Biochemist: The target is a PRC-barrel domain-containing protein from Bradyrhizobium: MASLRRAHQPEAALQLVKHRATVILREHVQVEAELVGRAAVLTDGTAGTVESVALDESHGLRISIKGHIGKWPISTIRMLQP

The starting antibody Fv, numbered sequentially along each chain, is: VH: QVQLQESGAEVMKPGASVKISCKATGYISRYYRIEWVKQRPGHGLEWIGEIILRVGYTYYNEKFKGKATFTADTSSNTAYMQLSSLTSEDSAVYYCARRRDGTSYWGQGTTLTVSS VL: DIELTQSPATLSVTPGDSVSLSCRASQSVEDFLHWYQQKSHESPRLLIKYASTLLSGIPSRFSGSGSGTDFTLSINSVETEDFGMYFCQQLYDAPLTFGGGTKLEIK

Backbone model:
């Protein structure tokens, strides 16, 4: 029954939060490394060099395109130049 | 000015294949992208997929995989859509379209009639 | 696939009436929702981009609102040239699906 468990302790809970924060940072850095500097084509016809990746509190990771006003969800990327 | 010119109407028999063309004029960007849309009365507009001519990228709506095949001739700025194994369900108007600077440009439409 | 449901299917109105057309998405598309007008025997024409931005040359009697899953196209004081079909399309994720359309017709 309790085999499963992971006993609740304040230090264990804090360790899990620290681990999740590390994963989030790593994923953000990874996405930046994969996108920034590459040419993208988006669903609305916008095309150009990915300039930045930012975390939107409500919508997740978004990109900006050099020379264009706007931030786009990752889902709107149709093609990346290798 | 007309920026996308489609080929003329087609009448085909079931089981045949047809190739519809979409020629672009005017400004042609490096990442020139054409989308294809099907319109039947009572079924509205259906997005078939897209091609980026110069890089050979294609993406198909799952519903049209095996039915539609996109190709391009970059020297003439012409996109093509081939529809295979035609049935009466393929009778429709087919549009090509592209987006630039926040707006959309559409071809005039190609009417395909598949009848026995 | 993101499904878009437009309602009503048909609106019968007299010129001068004001109307609202609904488009609802099966999941959030944020503001990545465009509206098109299609008159008989013509290609679709983009009216509104990103839920609420009127394209240049579109009369100001057209407006759009909404975000997420619930969107509205409004026409204040319908004119005779406005009769035809209206479609929404989401540009959030492929396939870039359309709604079933609303026919605006003269009463």

Structural biologist: All structures and binding outcomes here are computer predictions, not measurements.

Biochemist: With H: and L: marking heavy and light chains, and target residues unprefixed, would you expect H:R33N with H:I52D to loosen the antibody's hold?

Structural biologist: Yes, the predicted hold loosens greatly. In the parent sequence, H:R33 hydrogen-bonds to the T43 backbone and H:I52 rests against V41 and M79. The mutant has no reliable pose. A carboxylate probably suits that hydrophobic patch poorly, but either swap could be responsible.

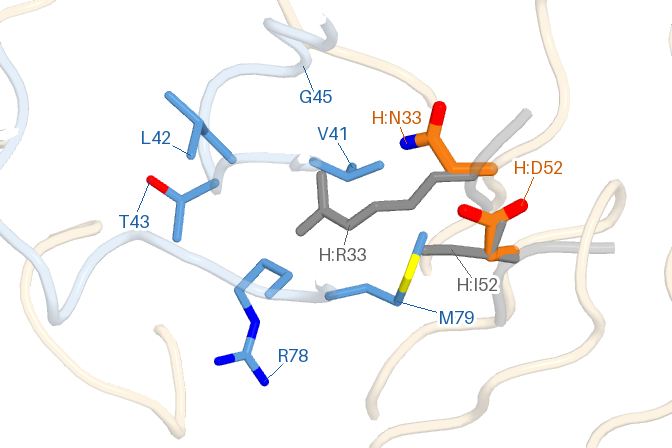
H:R33N and H:I52D overlaid on the parent pose near V41, T43 and M79, with old side chains gray, new ones orange and target residues blue. These views use one predicted model apiece and draw its polar contacts as dashes; the text goes by what most predictions agree on, which may be fewer bonds.

Biochemist: Suppose H:I52L and L:A94L were present. Would this be a poorer binder?

Structural biologist: Yes, a far poorer one is predicted, with no dependable placement. Leucine branches differently from the isoleucine fitting against V41 and M79, and is bulkier than L:A94, which grazes R78. Either change might spoil the fit.

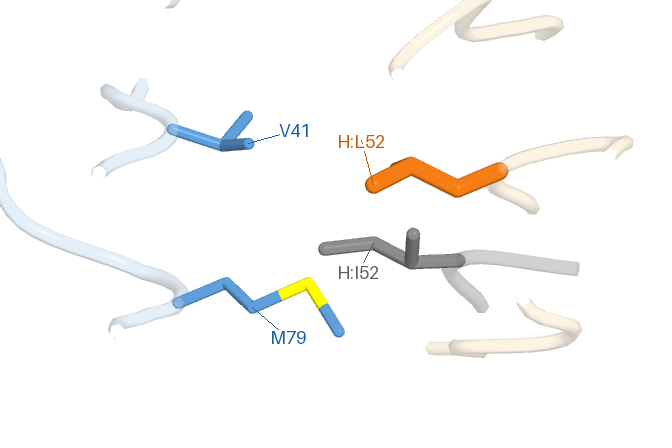
H:I52L beside V41 and M79.

Biochemist: Is H:Y31T with H:R33K predicted to strengthen or weaken binding?

Structural biologist: To weaken it. H:Y31 lies across A39, V41, A47, M79 and Q81, hydrogen-bonding to the last. The new contacts are uncertain, but threonine probably covers less of that surface, and lysine may not reproduce arginine's bond to T43.

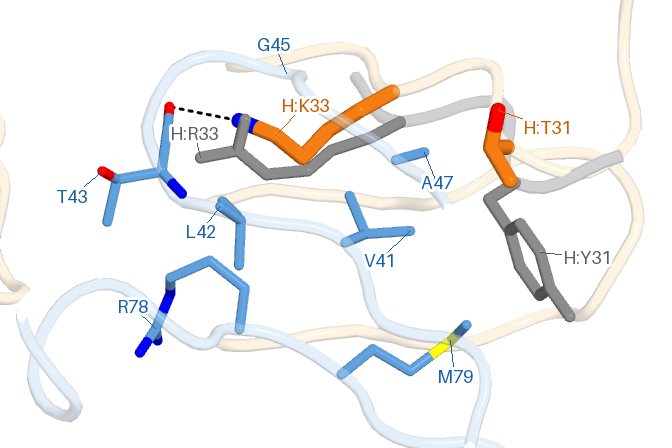
H:Y31T and H:R33K near V41, T43, A47 and M79.

Biochemist: After L:A94G, does binding go down?

Structural biologist: Yes, predicted binding drops sharply, and the pose becomes uncertain. This CDR-L3 alanine only brushes R78, so its contacts don't explain such a large loss.

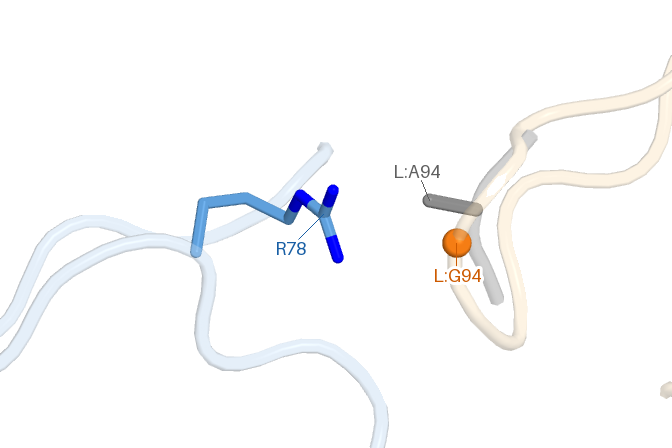
L:A94G beside R78.

Biochemist: In deciding what to keep, should we expect L:E30R to bind worse than the parent sequence?

Structural biologist: Yes, far worse by prediction. L:E30 touches H59 and forms a salt bridge with R62. No convincing pose emerges for arginine, which presumably turns that attraction into repulsion.

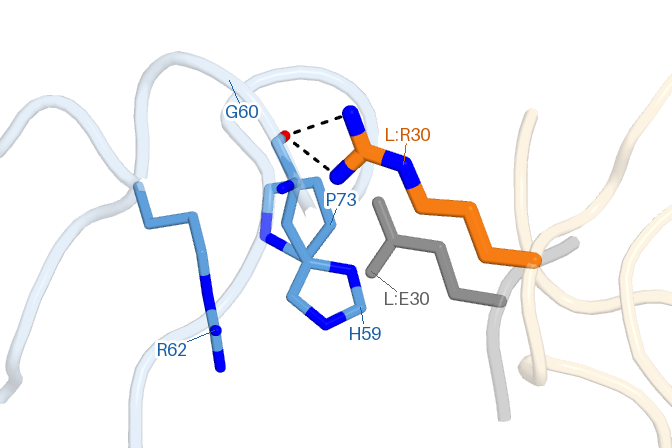
L:E30R near H59, R62 and P73.

Biochemist: Categorise H:Y57A with H:R99L: affinity-enhancing, reducing or neutral?

Structural biologist: Strongly affinity-reducing, as modelled. H:Y57 lies against R78 and M79 and hydrogen-bonds to R78, while H:R99 bonds to the T43 backbone and contacts D44. The mutant cannot be placed reliably, but neither new side chain can make hydrogen bonds, which may contribute.

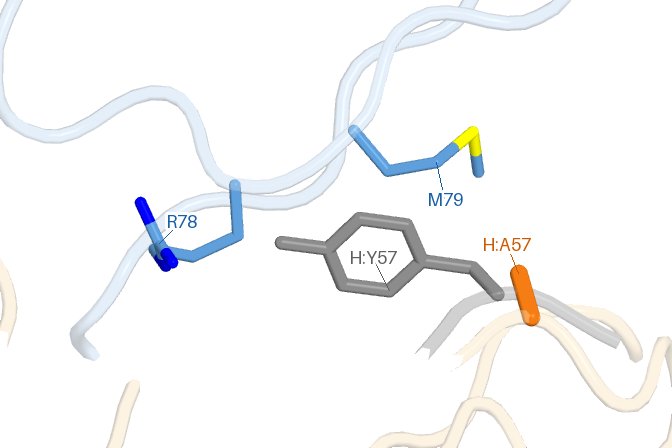
H:Y57A overlaid on the parent pose beside R78 and M79.

Biochemist: Would you expect H:Y31R with L:Y50R to loosen the hold?

Structural biologist: Yes, the computed hold is much looser, with no settled pose. The swaps remove both the ring covering the V41 patch and the tyrosine that hydrogen-bonds to D44. Arginine seems ill suited to that largely nonpolar patch, though the two effects aren't separated.

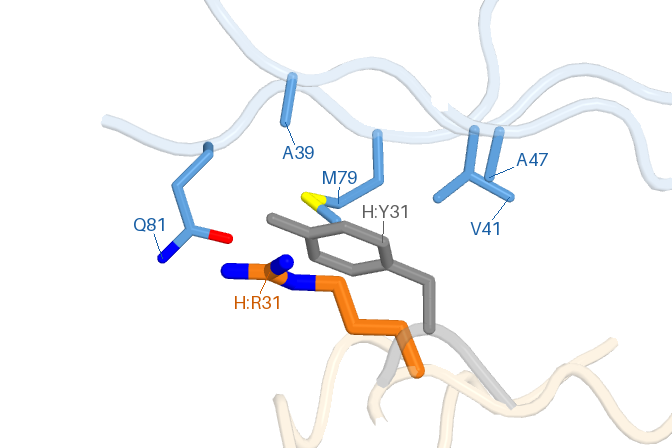
H:Y31R overlaid on the parent pose near V41, A47, M79 and Q81.

Biochemist: Suppose H:R33L and L:Y50K were present. Would binding be poorer?

Structural biologist: No, it is predicted to be better, and this becomes the parent sequence. H:L33 gives up the T43 bond and merely skims V41 and L42, while L:K50 loses the D44 bond and finds no steady partner. Those contacts don't explain the gain. Removing H:R33's positive charge near R78 may help, although the earlier mutant containing H:R33N removed it too and fared badly.

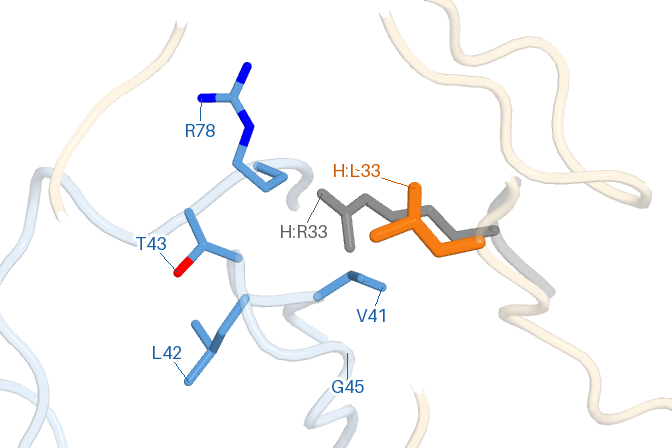
H:R33L near V41, L42, T43 and R78.

Biochemist: Is H:R99Y predicted to strengthen or weaken binding?

Structural biologist: To weaken it. Both side chains lie against D44 from CDR-H3, so I infer that arginine's positive charge suits this aspartate better than a neutral ring does.

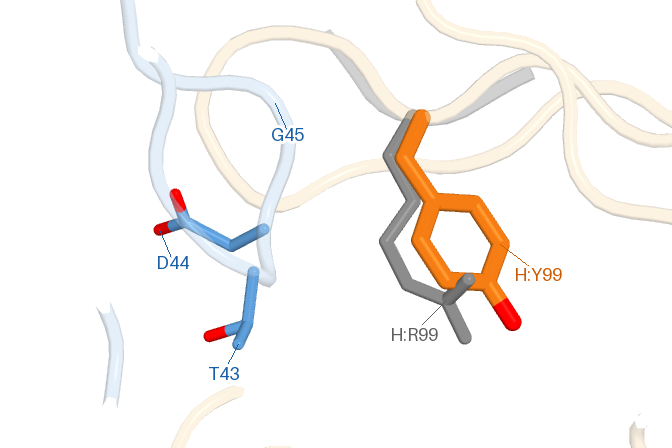
H:R99Y beside T43, D44 and G45.

Biochemist: Does binding go down after L:E30D?

Structural biologist: No, predicted binding stays about level, and the parent sequence keeps glutamate. The shorter aspartate loses contact with H59 but retains the R62 salt bridge. Together with L:E30R, this suggests that charge matters more than length here.

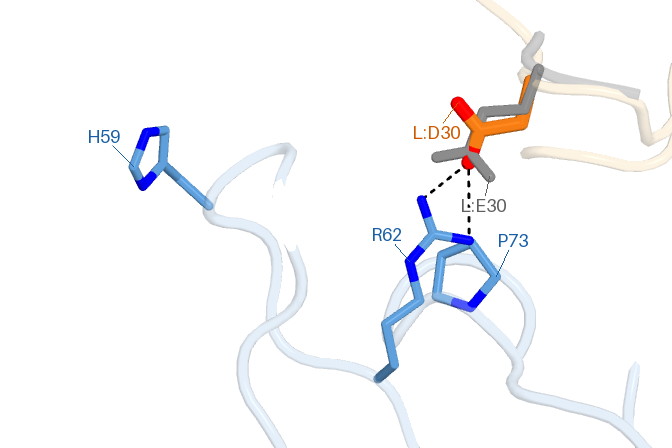
L:E30D near H59, R62 and P73.

Biochemist: Should H:Y31M with L:Y92H bind worse than the parent sequence?

Structural biologist: Yes, it is expected to bind far worse. Methionine replaces the ring over V41 and M79, and histidine replaces a tyrosine that leans on P73 and bonds to S75 through its backbone. Poorer packing at either site is plausible, but there is no trustworthy pose to check.

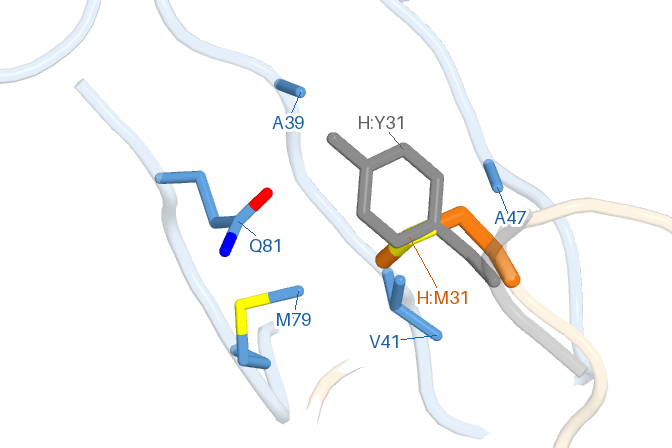
H:Y31M overlaid on the parent pose near V41, M79 and Q81.

Biochemist: How would you categorise the effect of H:Y31F with H:L33G on affinity?

Structural biologist: Affinity-reducing, in the prediction. Phenylalanine covers the same residues but lacks the hydroxyl and loses the Q81 hydrogen bond. Glycine loses leucine's faint contact with V41 and L42 and may make CDR-H1 more flexible. Either could account for the decline.

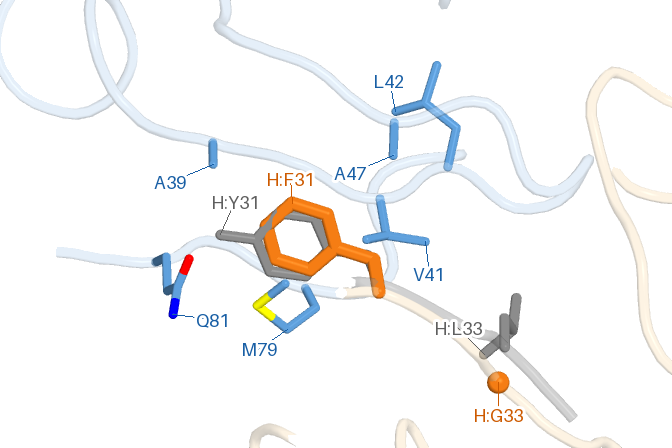
H:Y31F and H:L33G near V41, L42, M79 and Q81.

Biochemist: Would you expect H:E50S to loosen the hold?

Structural biologist: Yes, the modelled hold loosens drastically. H:E50 sits against R78 in a salt bridge. Serine is short and neutral, so losing that pairing is the likely cause, although the mutant's pose is unresolved.

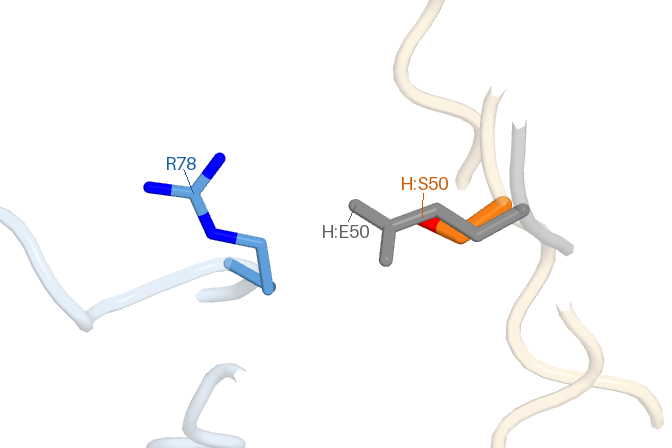
H:E50S beside R78.

Biochemist: Suppose L:L96F were present. Would that make a poorer binder?

Structural biologist: Yes, a much poorer one is predicted. L:L96 nestles against T43. A larger, rigid ring may crowd that spot, but the model offers no firm placement to confirm it.

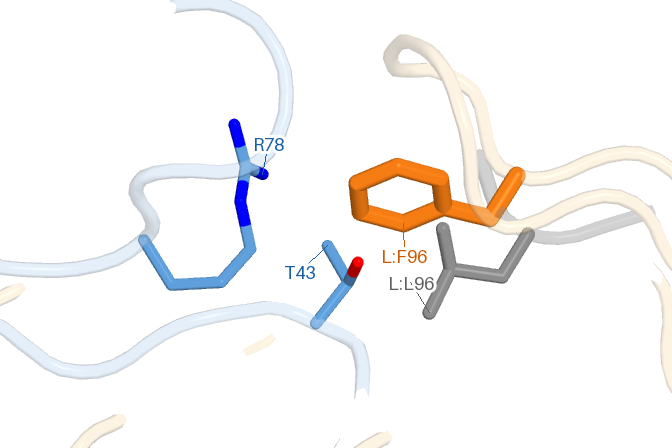
L:L96F near T43 and R78.

Biochemist: Is H:R100I with L:A94G predicted to strengthen or weaken binding?

Structural biologist: To strengthen it, so both swaps join the parent sequence. H:I100, like the arginine, only grazes D44 and G45, while L:G94 gains a hydrogen bond from its backbone to R78. Nearby, H:V55 picks up M79 and L:L96 meets R78, though H:E50 loses its packing against R78 and H:Y57 its bond to that residue's backbone. L:A94G alone was very damaging in the starting sequence, so its effect apparently depends on H:R100I, the earlier retained swaps, or both.

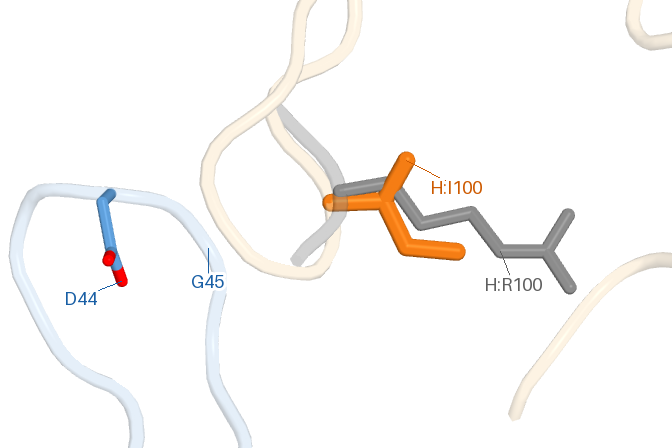
H:R100I beside D44 and G45.

Biochemist: After L:F32M, does binding fall?

Structural biologist: No, predicted binding rises, making this the parent sequence. Methionine touches W72, P73 and T76, just as phenylalanine does. Elsewhere, L:D31 gains a salt bridge with R62, L:E30 reaches P73 and H:E50 settles against R78 again, while H:Y31 loses A39. The flexible side chain may let its CDR-L1 neighbours fit more closely.

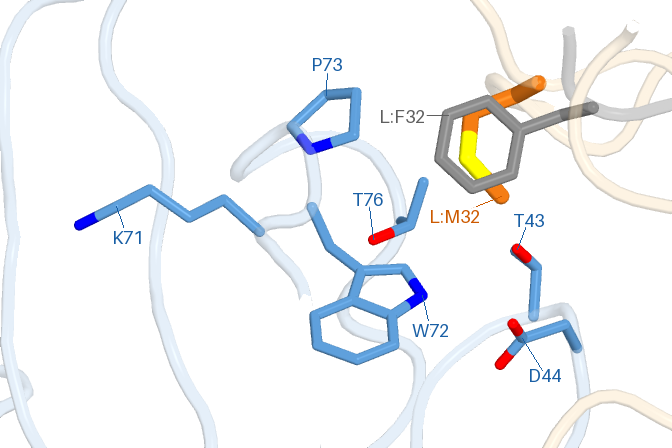
L:F32M near W72, P73 and T76.

Biochemist: Should H:Y57Q bind worse than the parent sequence?

Structural biologist: No, it is predicted to bind about equally, and tyrosine stays. Glutamine trades packing against R78 for a hydrogen bond to its backbone and contact with M79, while H:Y31 loses A47. The gains and losses seem to cancel.

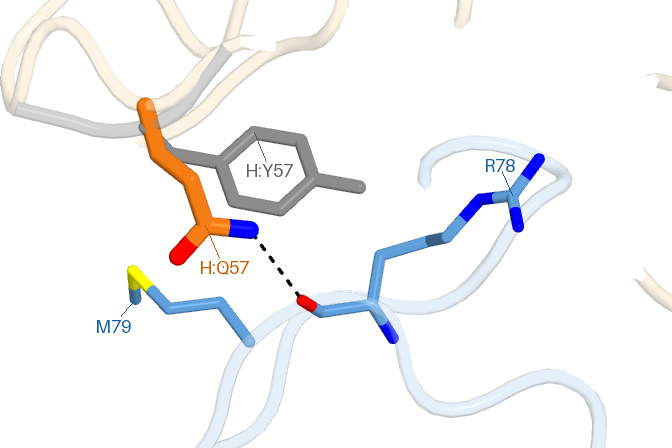
H:Y57Q beside R78 and M79.

Biochemist: Which design is best overall?

Structural biologist: The one carrying H:R33L, H:R100I, L:F32M, L:Y50K and L:A94G, which has a confidently modelled interface and is predicted to bind far better than the start: VH: QVQLQESGAEVMKPGASVKISCKATGYISRYYLIEWVKQRPGHGLEWIGEIILRVGYTYYNEKFKGKATFTADTSSNTAYMQLSSLTSEDSAVYYCARRIDGTSYWGQGTTLTVSS VL: DIELTQSPATLSVTPGDSVSLSCRASQSVEDMLHWYQQKSHESPRLLIKKASTLLSGIPSRFSGSGSGTDFTLSINSVETEDFGMYFCQQLYDGPLTFGGGTKLEIK

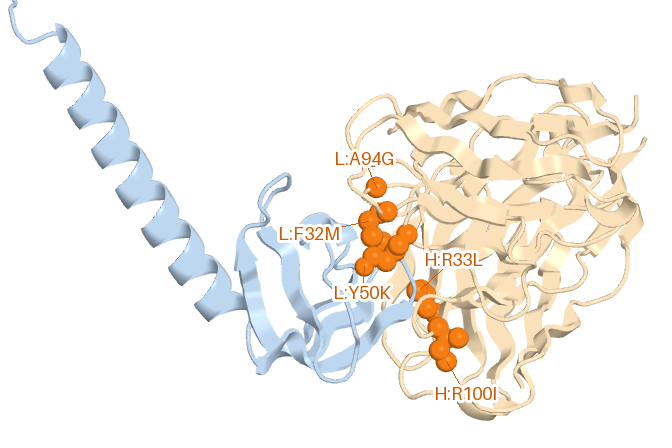
The final complex, with the target pale blue, the antibody pale orange and side chains that differ from the start as orange spheres.

Biochemist: What does this target want from a binder?

Structural biologist: The predictions favor complementary charges: H:E50 facing R78, either acid at L:30 facing R62 alongside L:D31, and H:R99 beside D44. They favor covering the V41 and M79 patch with H:Y31, H:I52 and H:V55, although no single swap isolates those residues. Methionine is preferred to phenylalanine at L:32, against W72, P73 and T76, while H:57 accepts tyrosine or glutamine. Hydrogen bonds from the CDR3 backbones to T43, D44, G45, S75 and R78 add to the modelled interface.

They argue against reversing the charge at L:30, putting serine at H:50, or placing phenylalanine at L:96 or tyrosine at H:99. H:L33 with L:K50, and H:I100 with L:G94, are supported only as pairs, so that glycine in particular should not be assumed to help in another background.